The starting design is a 121-residue nanobody (VHH) against the large ribosomal subunit protein uL13 from the Parcubacteria group. It sits with CDR2 and CDR3 across one target helix, reaching onto a neighbouring strand and the loop that follows the helix. The structures here, like every change in binding, come from prediction rather than measurement.

Target sequence: MIKIDANNLILGRVATEIATYLLGKHRASYVPYKITGEIVEVNNSEKIVVTGKKMLQKNYYHHTGYPGHLKTIKMKELSKADLLRQAVWNMLPKNKLRVERFKLLKLV

Starting nanobody: QVQLQESGGGLVQAGGSLRLSCTYSGQISDIGALGWFRQAPGKERETVATISRLTGVTQYADAVKGRFTISRDNAKDTVYLEMNSLKPEDTAVYYCASSRSPPGMGEYDNWGQGTQVTVSS

Here is the predicted structure of the unmutated complex.
Amino acid sequence: MIKIDANNLILGRVATEIATYLLGKHRASYVPYKITGEIVEVNNSEKIVVTGKKMLQKNYYHHTGYPGHLKTIKMKELSKADLLRQAVWNMLPKNKLRVERFKLLKLV
Amino acid sequence: QVQLQESGGGLVQAGGSLRLSCTYSGQISDIGALGWFRQAPGKERETVATISRLTGVTQYADAVKGRFTISRDNAKDTVYLEMNSLKPEDTAVYYCASSRSPPGMGEYDNWGQGTQVTVSS
């Protein structure tokens, strides 16, 4: 298990390092087709420093089944913890192992 | 660029202790990881220990686990290697190095001159 205090760490830089550990690239036993990563426990994710773009607001559209009716479902602004999860997810390879590798990330 | 300077090497008896220091300067914001490496005569250079500059996460070679400790002092821009329970097989030139990448992801591209550690039986 790897423990990280995210207080005052820049989002993109810490997310890159976390992704390294979830993949297991820090280990000599790393192979791209196996789960060789470590559990990563992150403290203080709400205290990360976000540079560049801020939290994104997204709108989802949902049809209600009634003719001529479209209901907009707004996502709330993402918390800093959710921004970190999104950044780490985006840095993991898009393959069958992505979900299992992502499950190794624990924000406390 | 990053400049690195080691100190603290020397001659020590088996079972003894030594503390290496490495001061880094220059474009410090480019450093992702710092590490200690060693090369014995006739052997390839090997990783001893690494530390993330950002998170402080450490990694150790199996041969030194429990005996060596890497640490950093951000106020002094210095990384240390505390070496305990030294063995003759720890005899080598020890190098400090830095990488722009997180530990284990990229090559170490800035190197110090090295400091000799000799462990006598």

Numbering runs sequentially along each chain, with no antibody scheme. The target's E17 lies at the centre of the site, accepting hydrogen bonds from the binder's S52 and T55 while the binder's P102 rests against it. In CDR2, L54 lies against the target's L9, R13 and V14, T55 against its I4, and V57 against its I2 and Y21. In CDR3, M105 meets the target's T20 and K25. The binder's R53 comes close to a like charge, the target's R13.

## Variant 1: P103V

Probably, P103V leaves the binder holding the target less tightly. This CDR3 proline only grazes the target's E17, T20, Y21 and H26, yet with valine the nanobody cannot be placed reliably. Such light contacts hardly explain the loss, so the proline may matter more for shaping the loop.

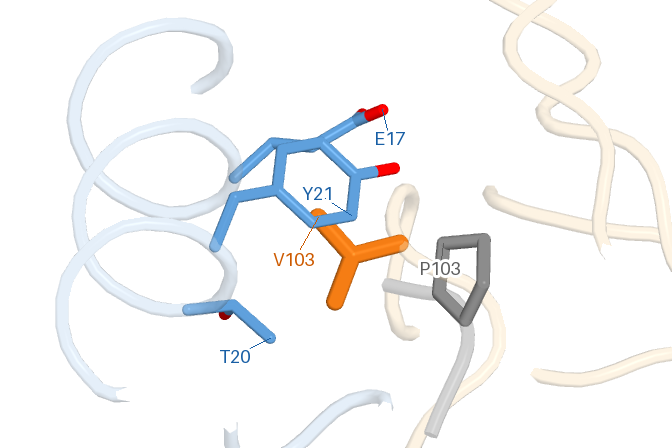
P103V overlaid on the earlier pose, with the old side chain in gray, the new one in orange and the target's E17, T20 and Y21 in blue. In every panel, a dashed line is a polar contact in that particular model; a bond that most other predictions lack is treated as absent in the text.

## Variant 2: S29W, V57I, M105I

The S29W, V57I, M105I variant shows reduced predicted binding to the target. A bulky indole replaces the CDR1 serine that brushes the target's R13, while isoleucines replace the valine on the target's I2 and Y21 and the flexible methionine on its T20 and K25. No dependable binding mode emerges, and the blame cannot be divided among the mutations.

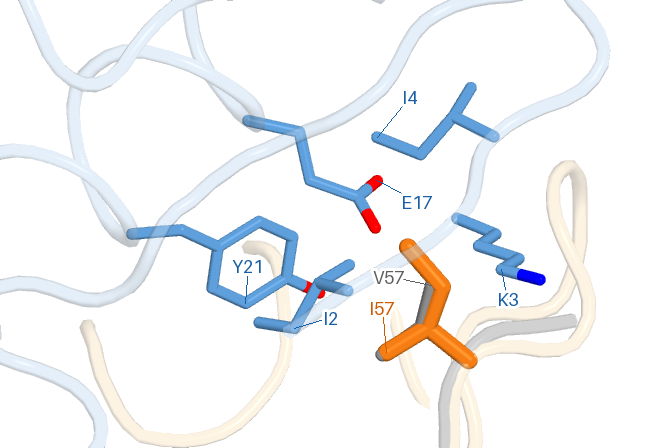
V57I superposed on the earlier pose, near the target's I2, I4, E17 and Y21.

## Variant 3: S52E, P102G, G104R

In the S52E, P102G, G104R variant, the binder's modelled hold on the target is weaker. Its placement becomes uncertain, and each mutation is a suspect. Glutamate puts a like charge where serine hydrogen-bonds to the target's E17, glycine removes the proline ring lying on that same residue, and arginine adds bulk and positive charge near the target's K25 and H26.

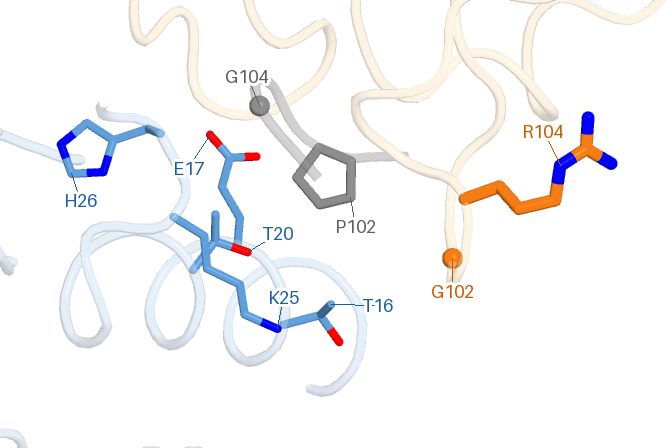
G104R and P102G laid onto the earlier pose, with the target's T16, E17, T20, K25 and H26.

## Variant 4: V57L

V57L is predicted to leave the binder gripping the target less tightly. The valine in CDR2 sits against the target's I2 and Y21, and with leucine the complex is no longer well defined. Both are hydrophobic, so I would infer that shape matters here, and that a short, beta-branched side chain fits better than a longer one.

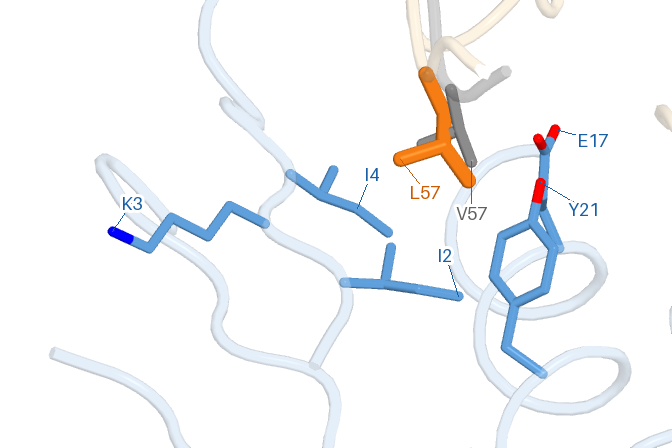
V57L beside the target's I2, I4, E17 and Y21.

## Variant 5: A33S

The A33S variant shows essentially unchanged computed binding. Neither alanine nor serine at this CDR1 position keeps a steady contact, so the added hydroxyl has no partner on the target. The binder's P102 picks up a contact with the target's T20, to no evident benefit, and the starting design remains the running best.

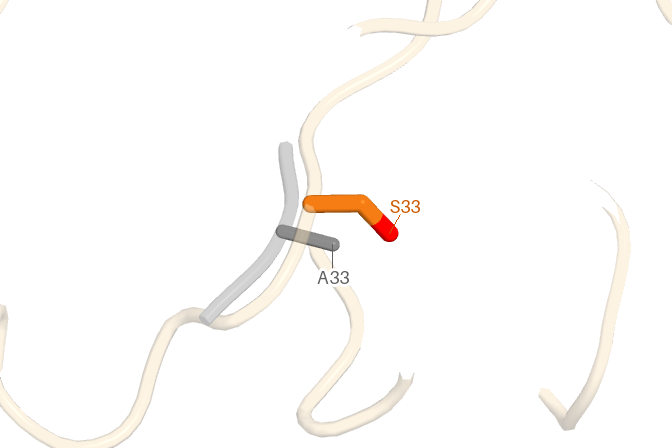
A33S, with no target residue near enough to draw.

## Variant 6: S52K

With S52K, the binder's hold on the target is expected to be weaker. One might anticipate a salt bridge replacing the serine's hydrogen bond to the target's E17, but the nanobody finds no convincing position. Lysine is probably too long for a place where a small hydroxyl already reaches the carboxylate.

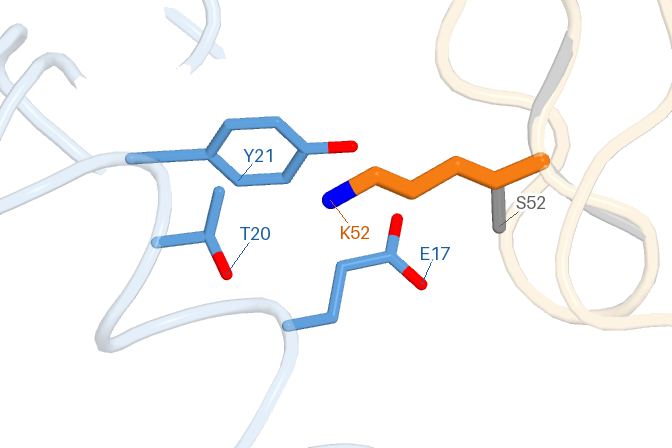
S52K overlaid on the earlier pose, beside the target's E17, T20 and Y21.

## Variant 7: L54I

By prediction, L54I leaves the nanobody binding about as tightly as before. Leucine in CDR2 contacts the target's L9, R13 and V14, whereas isoleucine keeps only R13. The leucine's hydrophobic contacts with L9 and V14 therefore seem to contribute little. The mutation is not kept.

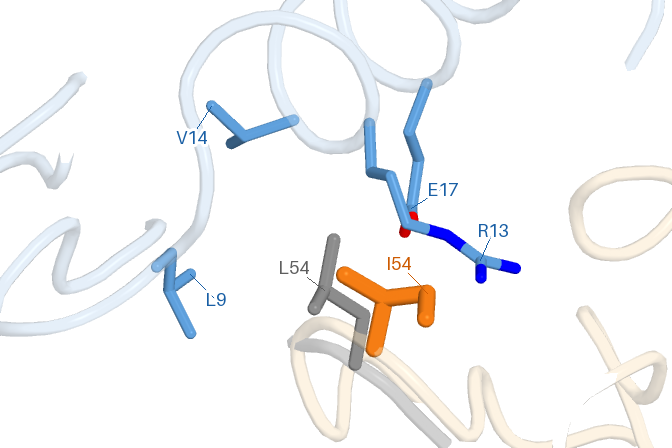
L54I with the target's L9, R13, V14 and E17.

## Variant 8: L54F

The L54F variant shows reduced binding in the model. With phenylalanine in the leucine's place against the target's L9, R13 and V14, there is no trustworthy arrangement of the two proteins. A broad, rigid ring may be more than this spot beside the helix can accommodate.

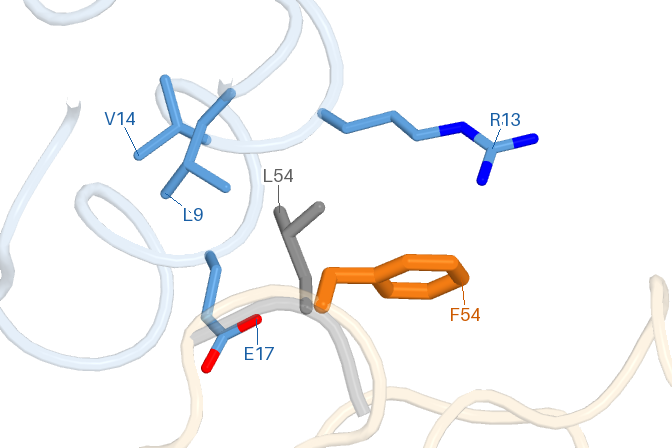
L54F near the target's L9, R13, V14 and E17.

## Variant 9: L54Q

In the L54Q variant, the binder's predicted hold on the target is stronger. Glutamine gives up the leucine's contacts with the target's L9 and V14, but still lies along R13 and now hydrogen-bonds to the R13 backbone and to E17. Its amide apparently satisfies polar groups that leucine, isoleucine and phenylalanine cannot. This becomes the running best.

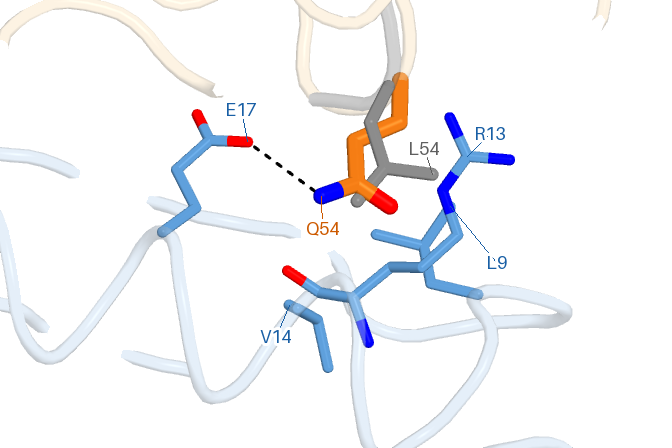
L54Q among the target's L9, R13, V14 and E17.

## Variant 10: Q54E

Q54E is expected to leave the nanobody binding far less tightly. Glutamate has nearly the shape of glutamine, but cannot donate hydrogen bonds to the target's R13 backbone or E17, and it brings a negative charge up to that carboxylate. No reliable complex is found, most likely for reasons of chemistry rather than size.

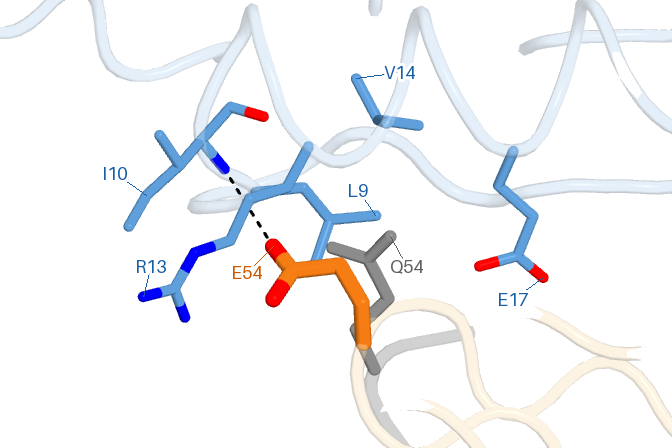
Q54E beside the target's L9, R13, V14 and E17.

## Variant 11: S29D, S52K, P103N

The S29D, S52K, P103N variant shows reduced computed binding. The nanobody also sits differently. Its residue 52 trades the hydrogen bond to the target's E17 for a salt bridge with D82. Its residue 103, formerly skimming the helix, now lies against the target's L78 and D82 and hydrogen-bonds to the D82 backbone and Q86. Its residue 29 shifts from grazing the target's R13 to grazing the target's own K103. The new polar contacts look attractive, but seem not to repay the loss of the original site.

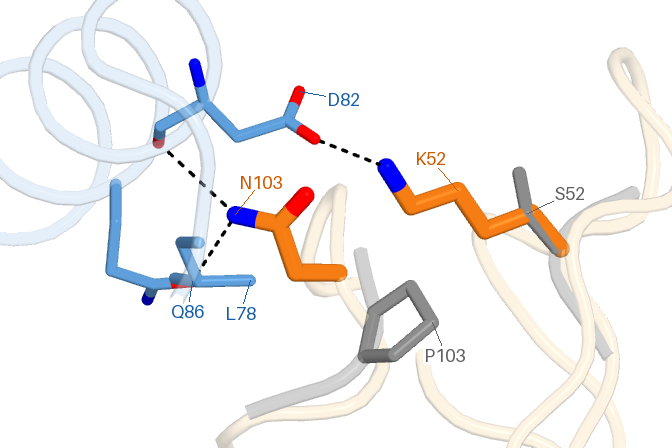
P103N and S52K with the target's L78, D82 and Q86, the old binder laid onto the new pose.

## Variant 12: D30N, I31G, M105Y

In the D30N, I31G, M105Y variant, the binder's modelled hold is stronger. In the running best, M105 lies on the target's T20, and tyrosine extends that contact to T16. In CDR1, N30 now brushes the target's R13 where aspartate has no lasting contact, and G31 touches it as lightly as isoleucine does. The broader aromatic surface is a plausible cause, but no variant isolates it. All three mutations join Q54 in the running best.

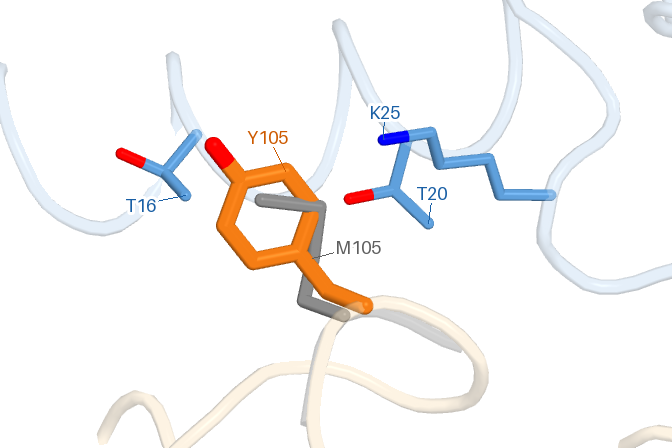
M105Y with the target's T16, T20 and K25.

## Variant 13: Q54M, V57M, P102N

Together, Q54M, V57M and P102N are predicted to leave the nanobody binding far less tightly. M54 cannot make the glutamine's hydrogen bonds to the target's R13 backbone and E17, M57 lengthens the side chain facing the target's I2 and Y21, and N102 removes the ring resting on the target's T16 and E17. With no settled structure to inspect, any or all could be responsible.

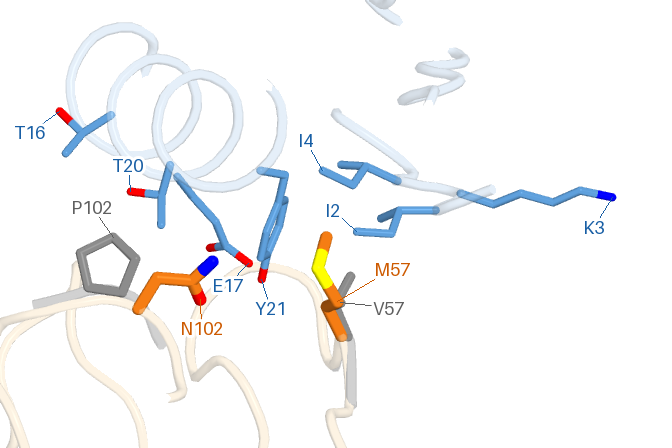
V57M and P102N superposed on the earlier pose, near the target's I2, T16, E17, T20 and Y21.

## Variant 14: P102F

The P102F variant shows greatly improved predicted binding. Proline contacts the target's T16 and E17, while phenylalanine spreads over E17, T20 and Y21, neighbours on successive turns of the helix. Elsewhere, the binder's Q54 gains contact with the target's V14, and its Y105 meets the target's H26 and forms a main-chain hydrogen bond with the K25 backbone. I read this as the ring covering the helix face and helping CDR3 settle against the following loop. P102F is carried into the running best.

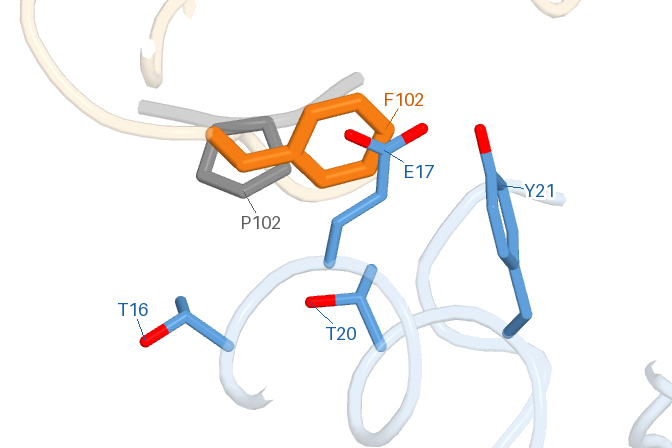
P102F with the target's T16, E17, T20 and Y21.

## Variant 15: G31N

In the G31N variant, the binder's computed hold is about the same. Asparagine in CDR1 lies against the target's R13, which glycine only grazes, but the binder's Q54 loses its contact with the target's V14. These changes may cancel, or both may be minor, and the running best keeps glycine.

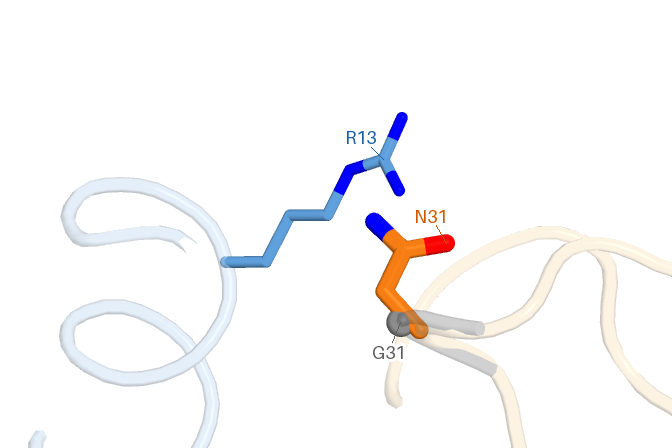
G31N beside the target's R13.

## Variant 16: F102E

F102E is expected to leave the binder holding the target much less tightly. It removes the ring covering the target's E17, T20 and Y21, and the nanobody can no longer be positioned with any assurance. Lost packing and repulsion from E17 probably both contribute.

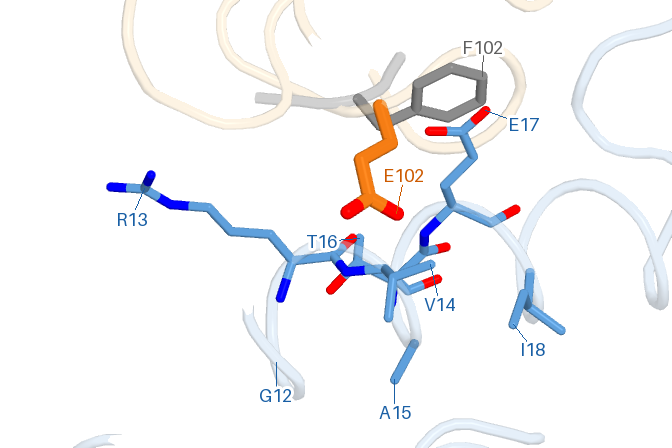
F102E overlaid on the earlier pose, with target residues G12 through I18.

## The resulting design

The best design overall is variant 14, which carries D30N, I31G, L54Q, P102F and M105Y. It is predicted to bind far better than the start, and its interface is modelled with confidence.

Final nanobody: QVQLQESGGGLVQAGGSLRLSCTYSGQISNGGALGWFRQAPGKERETVATISRQTGVTQYADAVKGRFTISRDNAKDTVYLEMNSLKPEDTAVYYCASSRSFPGYGEYDNWGQGTQVTVSS

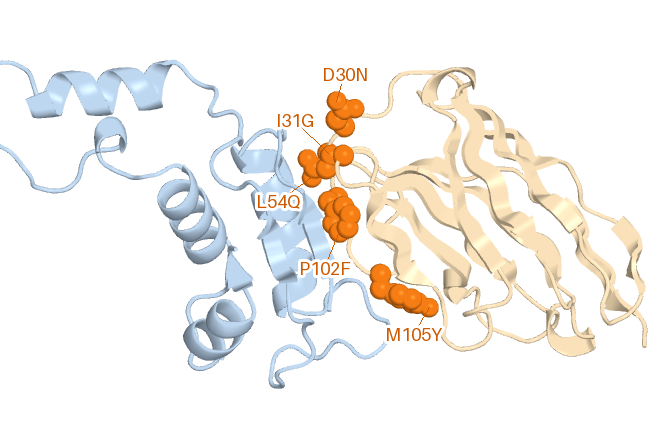
The whole final complex, with the target in pale blue, the binder in pale orange and the side chains that differ from the start as orange spheres.

The predictions favour a binder that surrounds the target's E17 with neutral hydrogen-bond donors. In CDR2, that means small hydroxyls at S52 and T55 and an amide at Q54, which also reaches the target's R13 backbone. Beside them, a compact V57 suits the target's I2 and Y21, and the binder's Q59 rests on the target's H26. In CDR3, the clearest preference is for an aromatic ring at 102, across the target's E17, T20 and Y21. The binder's Y105 pairs with the target's K25 backbone and lies along H26, R27 and A28, though its own contribution is not isolated. CDR1 stays at the margin.

The predictions argue against acidic side chains at binder positions 54 and 102, next to the target's E17, and against lysine at 52 despite its complementary charge. They also disfavour phenylalanine at 54 and a longer side chain at 57, and they suggest keeping the proline at 103, lightly as it touches the target.